The binder covers a surface of a nuclear transport factor 2 family protein from Rhodobacterales that has two parts: a stretch of β-sheet mixing hydrophobic and charged side chains, and the N-terminal tail with the helix that follows it. The binder is a minibinder of 72 residues. All structures and binding outcomes described here are computed predictions, and none was measured in an assay.

Target sequence: MNAPTDLINAVETYLDGIHECSVDKLNTVFHPASSLFDSDNGTVFVEPIESFLQDVSTRVSPASVGQAREAEILMIDYLSPINATVKIRIRAHKNVFVDHLAFVKGEAGWQIVAKIWHLERLVDDVADLSAA

Starting binder sequence: MDEKLRFTLYVKTKDNTEEMQINKEMTKSELEEWIEELGKVMGNIKRIRVEYEENGKPVEKYYYFDDDDDDQ

A model of the two together, with the target as the first chain:
Amino acid sequence: MNAPTDLINAVETYLDGIHECSVDKLNTVFHPASSLFDSDNGTVFVEPIESFLQDVSTRVSPASVGQAREAEILMIDYLSPINATVKIRIRAHKNVFVDHLAFVKGEAGWQIVAKIWHLERLVDDVADLSAA
Amino acid sequence: MDEKLRFTLYVKTKDNTEEMQINKEMTKSELEEWIEELGKVMGNIKRIRVEYEENGKPVEKYYYFDDDDDDQ
């Protein structure tokens, strides 16, 4: 029986990792062979996780400028005891993103093997004066 | 005998703007344990609405977790 704490904890670590721009936390929850996928004008782009982590390491995190973590888990769709899709929403500075995270469970626990994402909206907040 | 059913759980919390939806196949006894464990992880749950189909008919069940009211 899979306890709900395992996957939800992995998702919470992901949310904290994004909010803090923490390479250590993100490295914990992403599988080393995972990639992020996006499309621009019909061209599909693949970003290996190592490239994403390097980019994250250069960012000014929302946490470092005093932004509270605004994030929600919207859906967890278990396909079986060992794989699931998770939908989340998270704010980073003025951007509100929605992610679909494809998780598999291995000996190291639940790990993200693929991320697709969408910039859902922009928000403007007087208190967010140092957003990069 | 406990058969596996496909459940949809809609989790209402005190802090979130939307309900969290969880889809999972399990037995009814596993569902009860799973919901209890979820309540331990997410200390801010107000209620869970569970939807499933049994013998071709829809079933809806509510679980309430508002411990603040119980302490009064």
């Amino acid at each position: 029986m899979n306890a709900p704490t395992d996957l939800i904890n992995a998702v919470e670590t992901y949310l904290d990792g994004i909010h803090e721009c923490s390479v250590d936390k993100l490295n914990t929850v992403f599988h080393p062979a995972s990639s992020l996928f996006d499309s621009d004008n019909g061209t599909v782009f693949v970003e290996p996780i190592e490239s994403f982590l390097q980019d994250v390491s250069t960012r000014v995190s929302p946490a470092s400028v005093g932004q509270a973590r605004e994030a929600e888990i919207l859906m967890i769709d278990y396909l079986s005891p060992i794989n699931a899709t998770v939908k989340i929403r998270i704010r980073a500075h003025k951007n509100v993103f929605v992610d679909h995270l494809a998780f598999v469970k291995g000996e190291a626990g639940w790990q993200i093997v693929a991320k697709i994402w969408h910039l859902e909206r922009l928000v403007d907040d007087v208190a967010d004066l140092s957003a990069a | 005998m406990d058969e596996k059913l496909r459940f949809t759980l809609y989790v209402k919390t005190k802090d979130n703007t939307e309900e969290m939806q969880i889809n999972k196949e399990m037995t009814k006894s596993e569902l009860e344990e799973w919901i209890e464990e979820l309540g331990k992880v997410m200390g801010n749950i107000k209620r869970i609405r569970v939807e499933y189909e049994e013998n071709g008919k829809p079933v809806e069940k509510y679980y309430y977790f508002d411990d603040d009211d119980d302490d009064q």

In the starting model, the binder's second strand pairs with the target's sheet through backbone hydrogen bonds, from binder Gln21 to target Leu74 and Ile76 and from binder Asn23 to target Ile76 and Tyr78. The preceding binder loop meets target Glu72 and Arg89, and the binder's first helix lies against the target's N-terminal residues. Each candidate is made from the running best, initially the starting design, and is compared with it.

## Candidate 1: M20A

Binder Met20, on the second strand, rests against target Ile73, and M20A cuts it back to a methyl group. The candidate ranks far lower and is set aside. No reliable bound arrangement emerges, so its contacts cannot be read. The long nonpolar side chain probably supplies packing that supports this end of the strand pair.

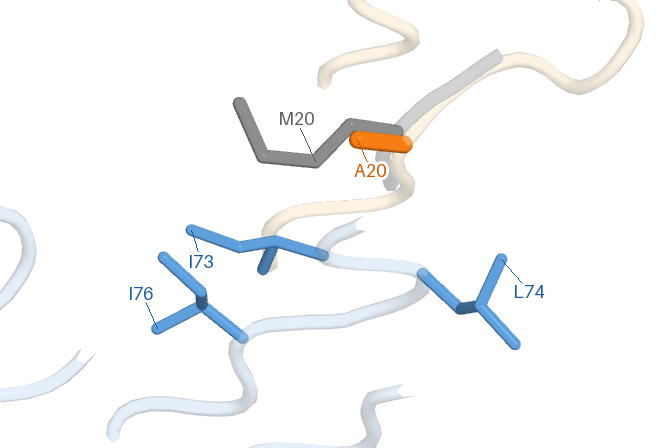
M20A laid onto the earlier design's pose near target Ile73, Leu74 and Ile76, with the old side chain in gray, the new one in orange and the target's residues in blue. Dashes in these pictures mark polar contacts in a single prediction; only those that persist from model to model count as bonds in the text.

## Candidate 2: L38Y

L38Y places a phenol ring on the first helix, where binder Leu38 touches target Pro4. This candidate is predicted to bind far worse, and Leu38 stays. The binder's placement becomes uncertain. Either the bulk of the ring or the cost of burying its hydroxyl could be responsible.

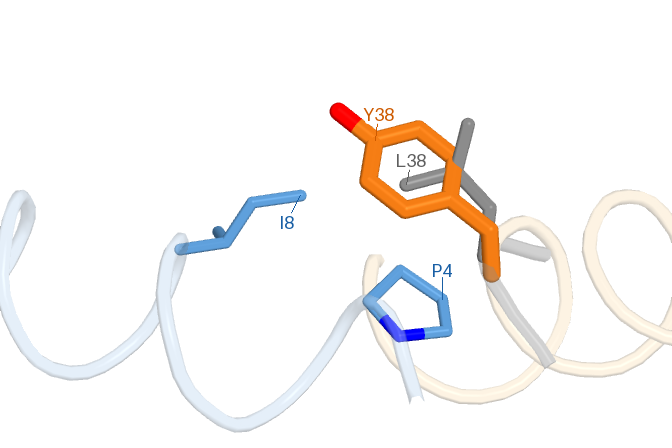
L38Y superposed on the earlier design's pose, with target Pro4 and Ile8.

## Candidate 3: L38F

L38F replaces the same leucine, next to target Pro4, with an aromatic ring that has no hydroxyl. It ranks far below the running best and is dropped. Again the complex is poorly defined. Since phenylalanine fares like tyrosine, the size or flat shape of the ring is a likelier cause than polarity.

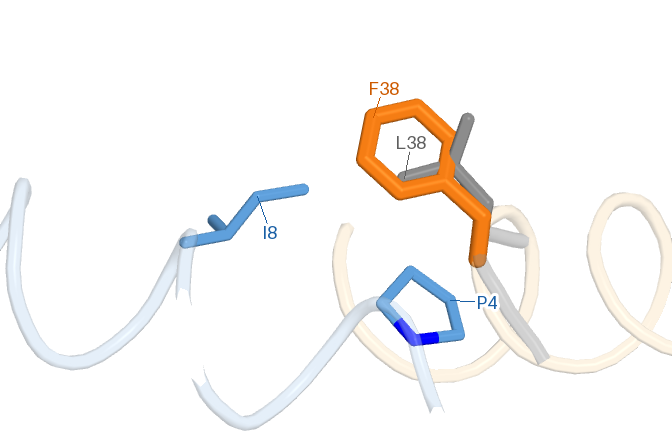
L38F laid onto the earlier design's pose beside target Pro4 and Ile8.

## Candidate 4: I22D

Binder Ile22 sits between the strand-pairing residues and contacts target Ile76 and Tyr78. I22D makes it short and acidic. Predicted binding is far worse, so the isoleucine is retained. The model offers no dependable pose. A carboxylate here would presumably lose its water against nonpolar neighbours while also giving up the isoleucine's packing.

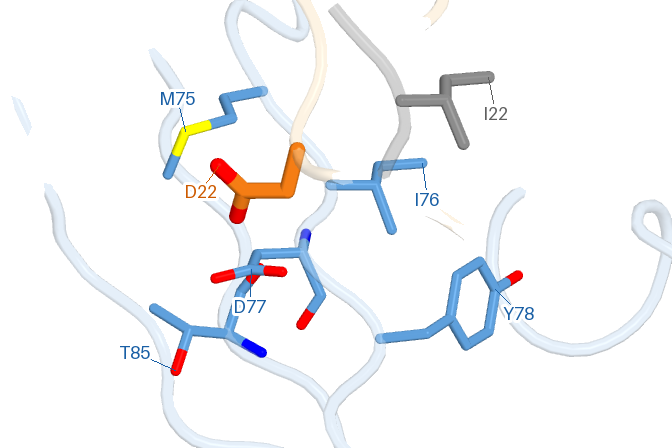
I22D overlaid on the earlier design's pose, with target Met75, Ile76, Asp77, Tyr78 and Thr85.

## Candidate 5: E37R

E37R reverses the charge of binder Glu37, a first-helix residue lying against target Pro4. The candidate ranks lower and is not kept. Its position on the target is uncertain, and the original contact with an uncharged proline does not explain a preference for glutamate.

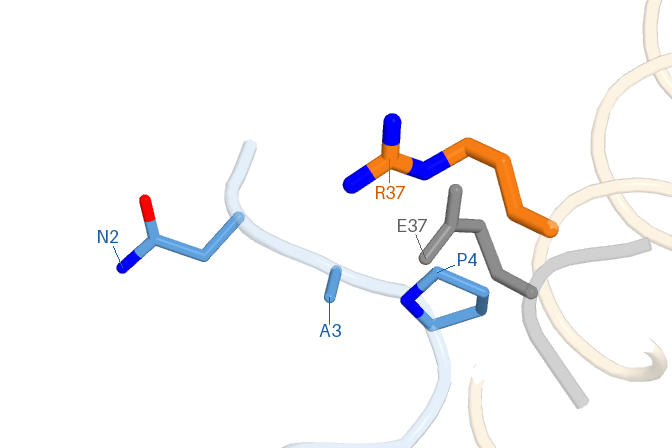
E37R with target Asn2, Ala3 and Pro4.

## Candidate 6: I22M

I22M keeps binder position 22 hydrophobic where it meets target Ile76 and Tyr78, but makes it longer and unbranched. The result ranks far lower, leaving Ile22 in place. No trustworthy pose is obtained. Taken with I22D, this suggests that nonpolar character alone is insufficient. Isoleucine's β-branched shape favors strand conformations and may also fit this surface more closely.

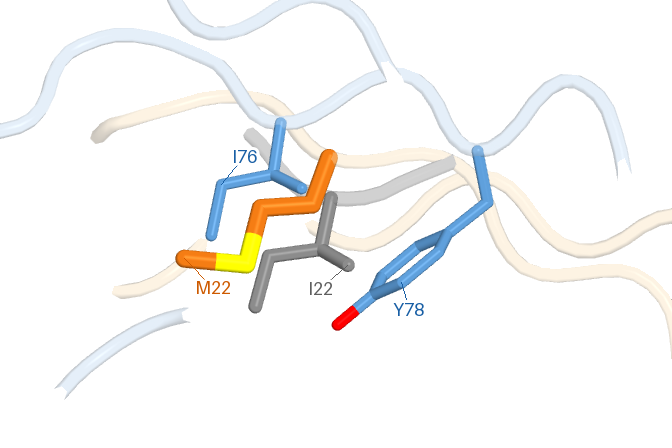
I22M laid onto the earlier design's pose next to target Ile76 and Tyr78.

## Candidate 7: E30R

Binder Glu30, on the first helix, touches target Met1, and E30R exchanges its negative charge for a positive one. The candidate is predicted to bind far worse, and the starting design remains the running best. The model cannot place it with confidence. Repulsion from the target's amino terminus or from the binder's own lysines is possible, but no modelled contact establishes either.

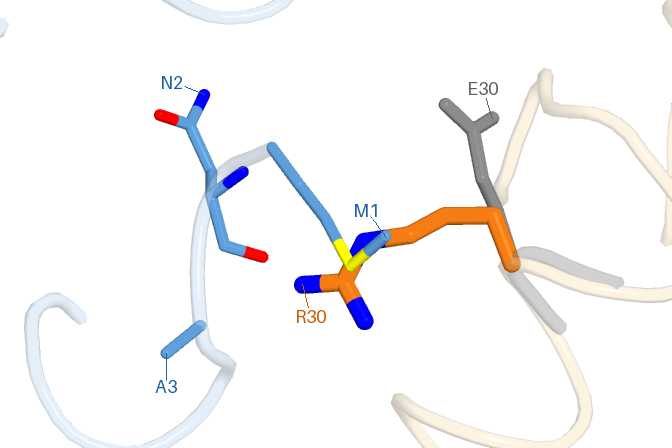
E30R superposed on the earlier design's pose, with target Met1, Asn2 and Ala3.

## Candidate 8: K24A

K24A shortens and neutralizes binder Lys24, which lies against target Tyr78 from the second strand. The candidate ranks far higher and becomes the running best, so K24A is carried forward.

Ala24 still contacts Tyr78. Elsewhere, binder Glu18 gains a backbone hydrogen bond to target Glu72, binder Trp34 adds contact with target Ala3, and binder Glu37 shifts from target Pro4 to Ala3. A methyl group appears sufficient beside the tyrosine, and removing the long charged chain may let the neighbouring helix settle against the target's tail.

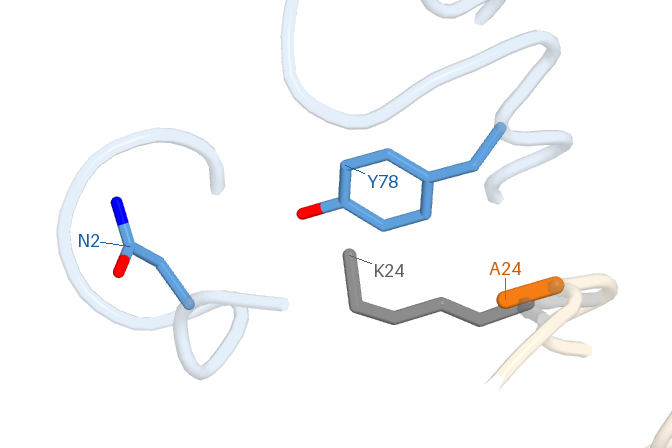
K24A with target Asn2 and Tyr78.

## Candidate 9: V41L

Binder Val41, on the first helix, contacts target Thr5, and V41L enlarges it by one carbon. The ranking is essentially unchanged, and valine is kept. Leu41 reaches target Ile8 as well as Thr5, but the added contact brings no evident predicted benefit, perhaps because fitting the larger side chain has a cost of its own.

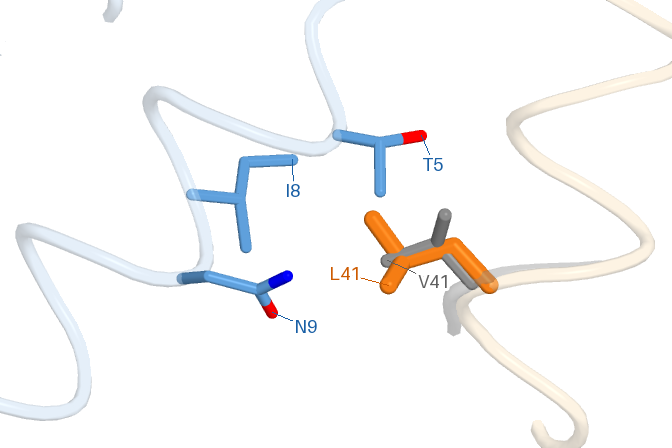
V41L with target Thr5, Ile8 and Asn9.

## Candidate 10: L38S

L38S puts a small polar residue where binder Leu38 meets target Pro4. The candidate is predicted to bind about as well as the running best and is not adopted. Ser38 only grazes target Ala3 and Pro4, while binder Asn16 loses contact with target Glu72 and binder Trp34 with target Tyr78.

Position 38 thus seems to tolerate lost volume better than added bulk. However, serine is tested with Ala24 present and the aromatic rings with Lys24, so the background may account for some of the difference.

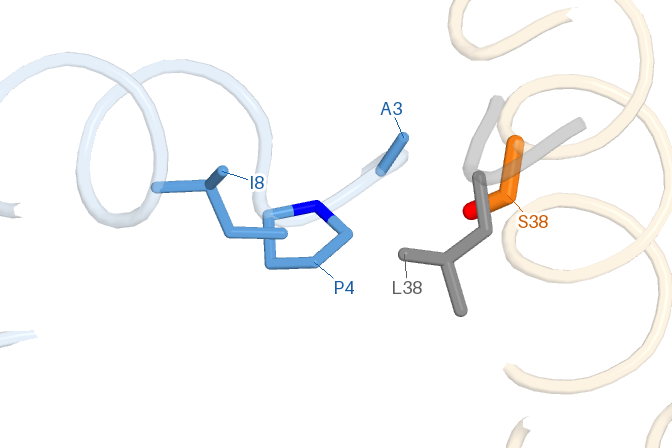
L38S with target Ala3, Pro4 and Ile8.

## Candidate 11: N16F

In the loop before the second strand, binder Asn16 touches target Glu72. N16F substitutes a large hydrophobic ring. It ranks about level with the running best, which stands. Phe16 contacts both Glu72 and Ile73 of the target, but this peripheral packing may be too exposed to add much.

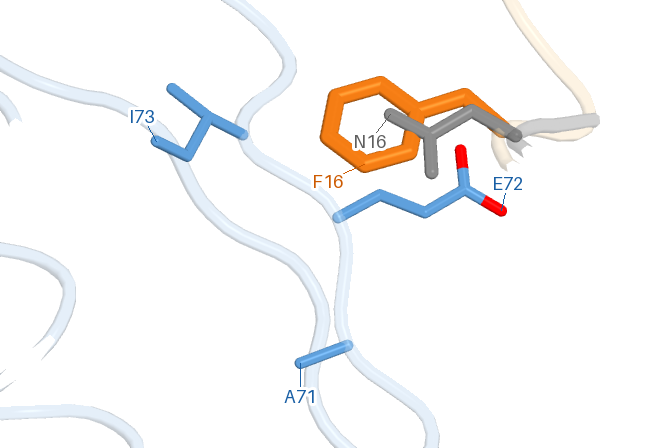
N16F with target Ala71, Glu72 and Ile73.

## Candidate 12: N16R

N16R gives the same loop position, beside target Glu72, a positive charge. Predicted binding hardly changes, and the mutation is left out. Arg16 packs against Glu72, forms a salt bridge with it and donates a hydrogen bond to the backbone of target Ala71. Meanwhile, binder Thr17 and Glu18 lose their hydrogen bonds to Glu72, and the negative charge of Glu18 comes close to that of Glu72. The gains and losses plausibly cancel.

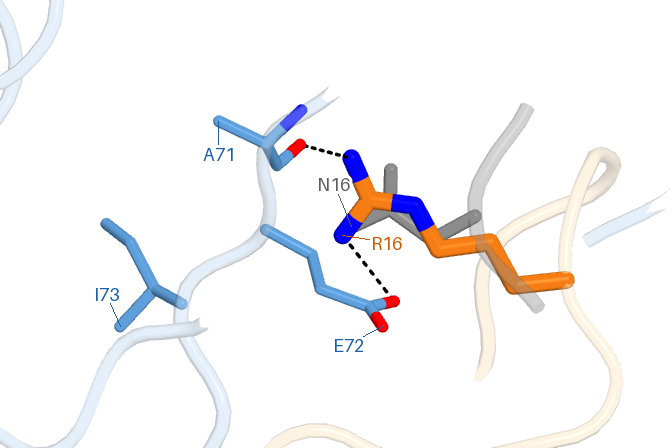
N16R with target Ala71, Glu72 and Ile73.

## Candidate 13: E18P

Binder Glu18 makes a backbone hydrogen bond to target Glu72, touches target Leu74 and forms a salt bridge with target Arg89. E18P removes both its charge and its backbone NH. The candidate ranks about the same and is not taken up. Pro18 merely rests against Glu72, which also loses its contact with binder Asn16 and its hydrogen bonds with binder Thr17. That so much can be removed suggests that these loop interactions contribute little net predicted affinity, although proline's rigidity could offset some loss.

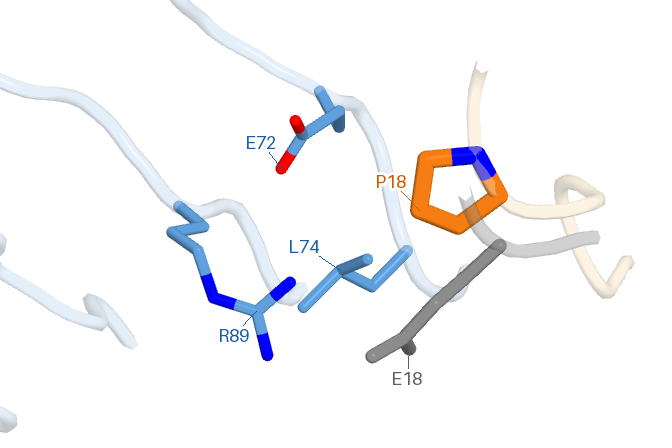
E18P with target Glu72, Leu74 and Arg89.

## Candidate 14: N23L

Binder Asn23 pairs through its backbone with target Ile76 and Tyr78 and lies against target Asp77. N23L makes its side chain nonpolar. There is no appreciable change in rank, and Asn23 stays. Leu23 preserves those interactions and adds contact with target Met75, while binder Glu18 loses its backbone hydrogen bond to target Glu72. This position probably acts mainly through its backbone, which either residue provides.

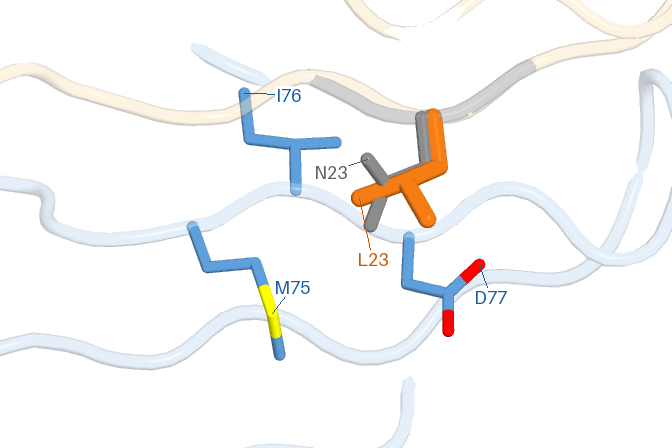
N23L with target Met75, Ile76 and Asp77.

## Candidate 15: W34F

From the first helix, binder Trp34 contacts target Met1, Asn2, Ala3, Pro4 and Tyr78, and hydrogen-bonds to the Asn2 backbone. W34F substitutes a smaller ring with no hydrogen-bond donor. The candidate is predicted to bind better, and K24A/W34F becomes the running best.

Phe34 gives up the hydrogen bond and the Met1 contact but keeps the others. Binder Glu37 regains target Pro4 and binder Val41 now reaches target Ile8, while the backbone hydrogen bond from binder Glu18 to target Glu72 is lost. The smaller ring may let the binder's helix sit more snugly against the target's, outweighing the lost polar interactions.

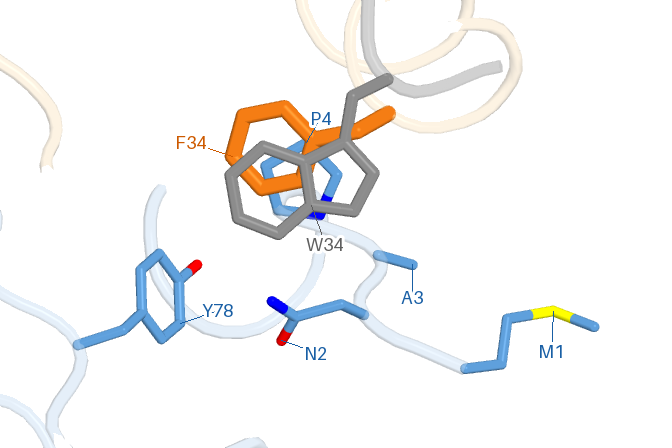
W34F with target Met1, Asn2, Ala3, Pro4 and Tyr78.

## Candidate 16: V41L

V41L is now made in the K24A/W34F background, where binder Val41 touches both Thr5 and Ile8 of the target. It ranks lower and is discarded. Leu41 contacts the same residues, and binder Asn16 loses contact with target Glu72. Leucine's extra size may carry a cost in both backgrounds, balanced in candidate 9 by a new Ile8 contact but uncompensated once valine already reaches that far.

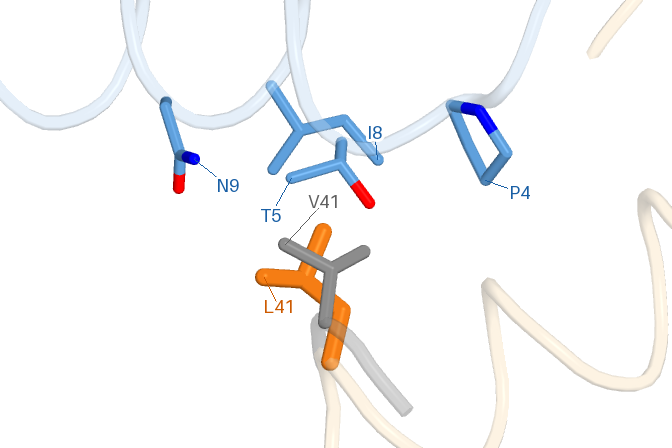
V41L with target Pro4, Thr5, Ile8 and Asn9.

## The resulting design and the target's preferences

The best design overall is candidate 15, K24A/W34F. It ranks far higher than the starting design, and its interface is predicted with confidence.

Final binder sequence: MDEKLRFTLYVKTKDNTEEMQINAEMTKSELEEFIEELGKVMGNIKRIRVEYEENGKPVEKYYYFDDDDDDQ

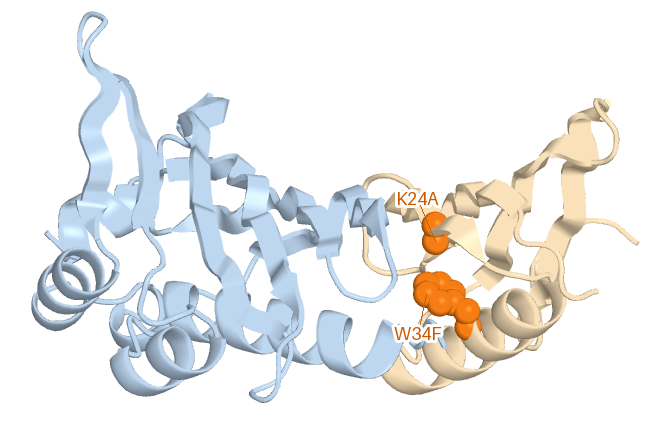
The whole final complex, with the target in pale blue, the binder in pale orange and the side chains changed by K24A/W34F as orange spheres.

The predictions favor a binder strand that pairs with target Leu74, Ile76 and Tyr78 through the backbone of binder positions 21 and 23. Along that strand, they favor a long nonpolar methionine at 20 against target Ile73, a branched isoleucine at 22 against target Ile76 and Tyr78, and a small neutral alanine at 24 beside Tyr78. On the binder's helix, they favor phenylalanine over tryptophan at 34, bridging the target's tail and Tyr78. Glutamates are retained at 30 and 37, and modest aliphatic residues, Leu38 and Val41, cover target Pro4, Thr5 and Ile8.

The mutations tested at binder positions 16, 18 and 23 make little predicted difference, even when they add contacts, and serine is tolerated at 38. In the backgrounds tested, the predictions disfavor truncation at 20, aspartate or methionine at 22, lysine at 24, arginine at 30 or 37, aromatic rings at 38, and leucine at 41 once Phe34 is present.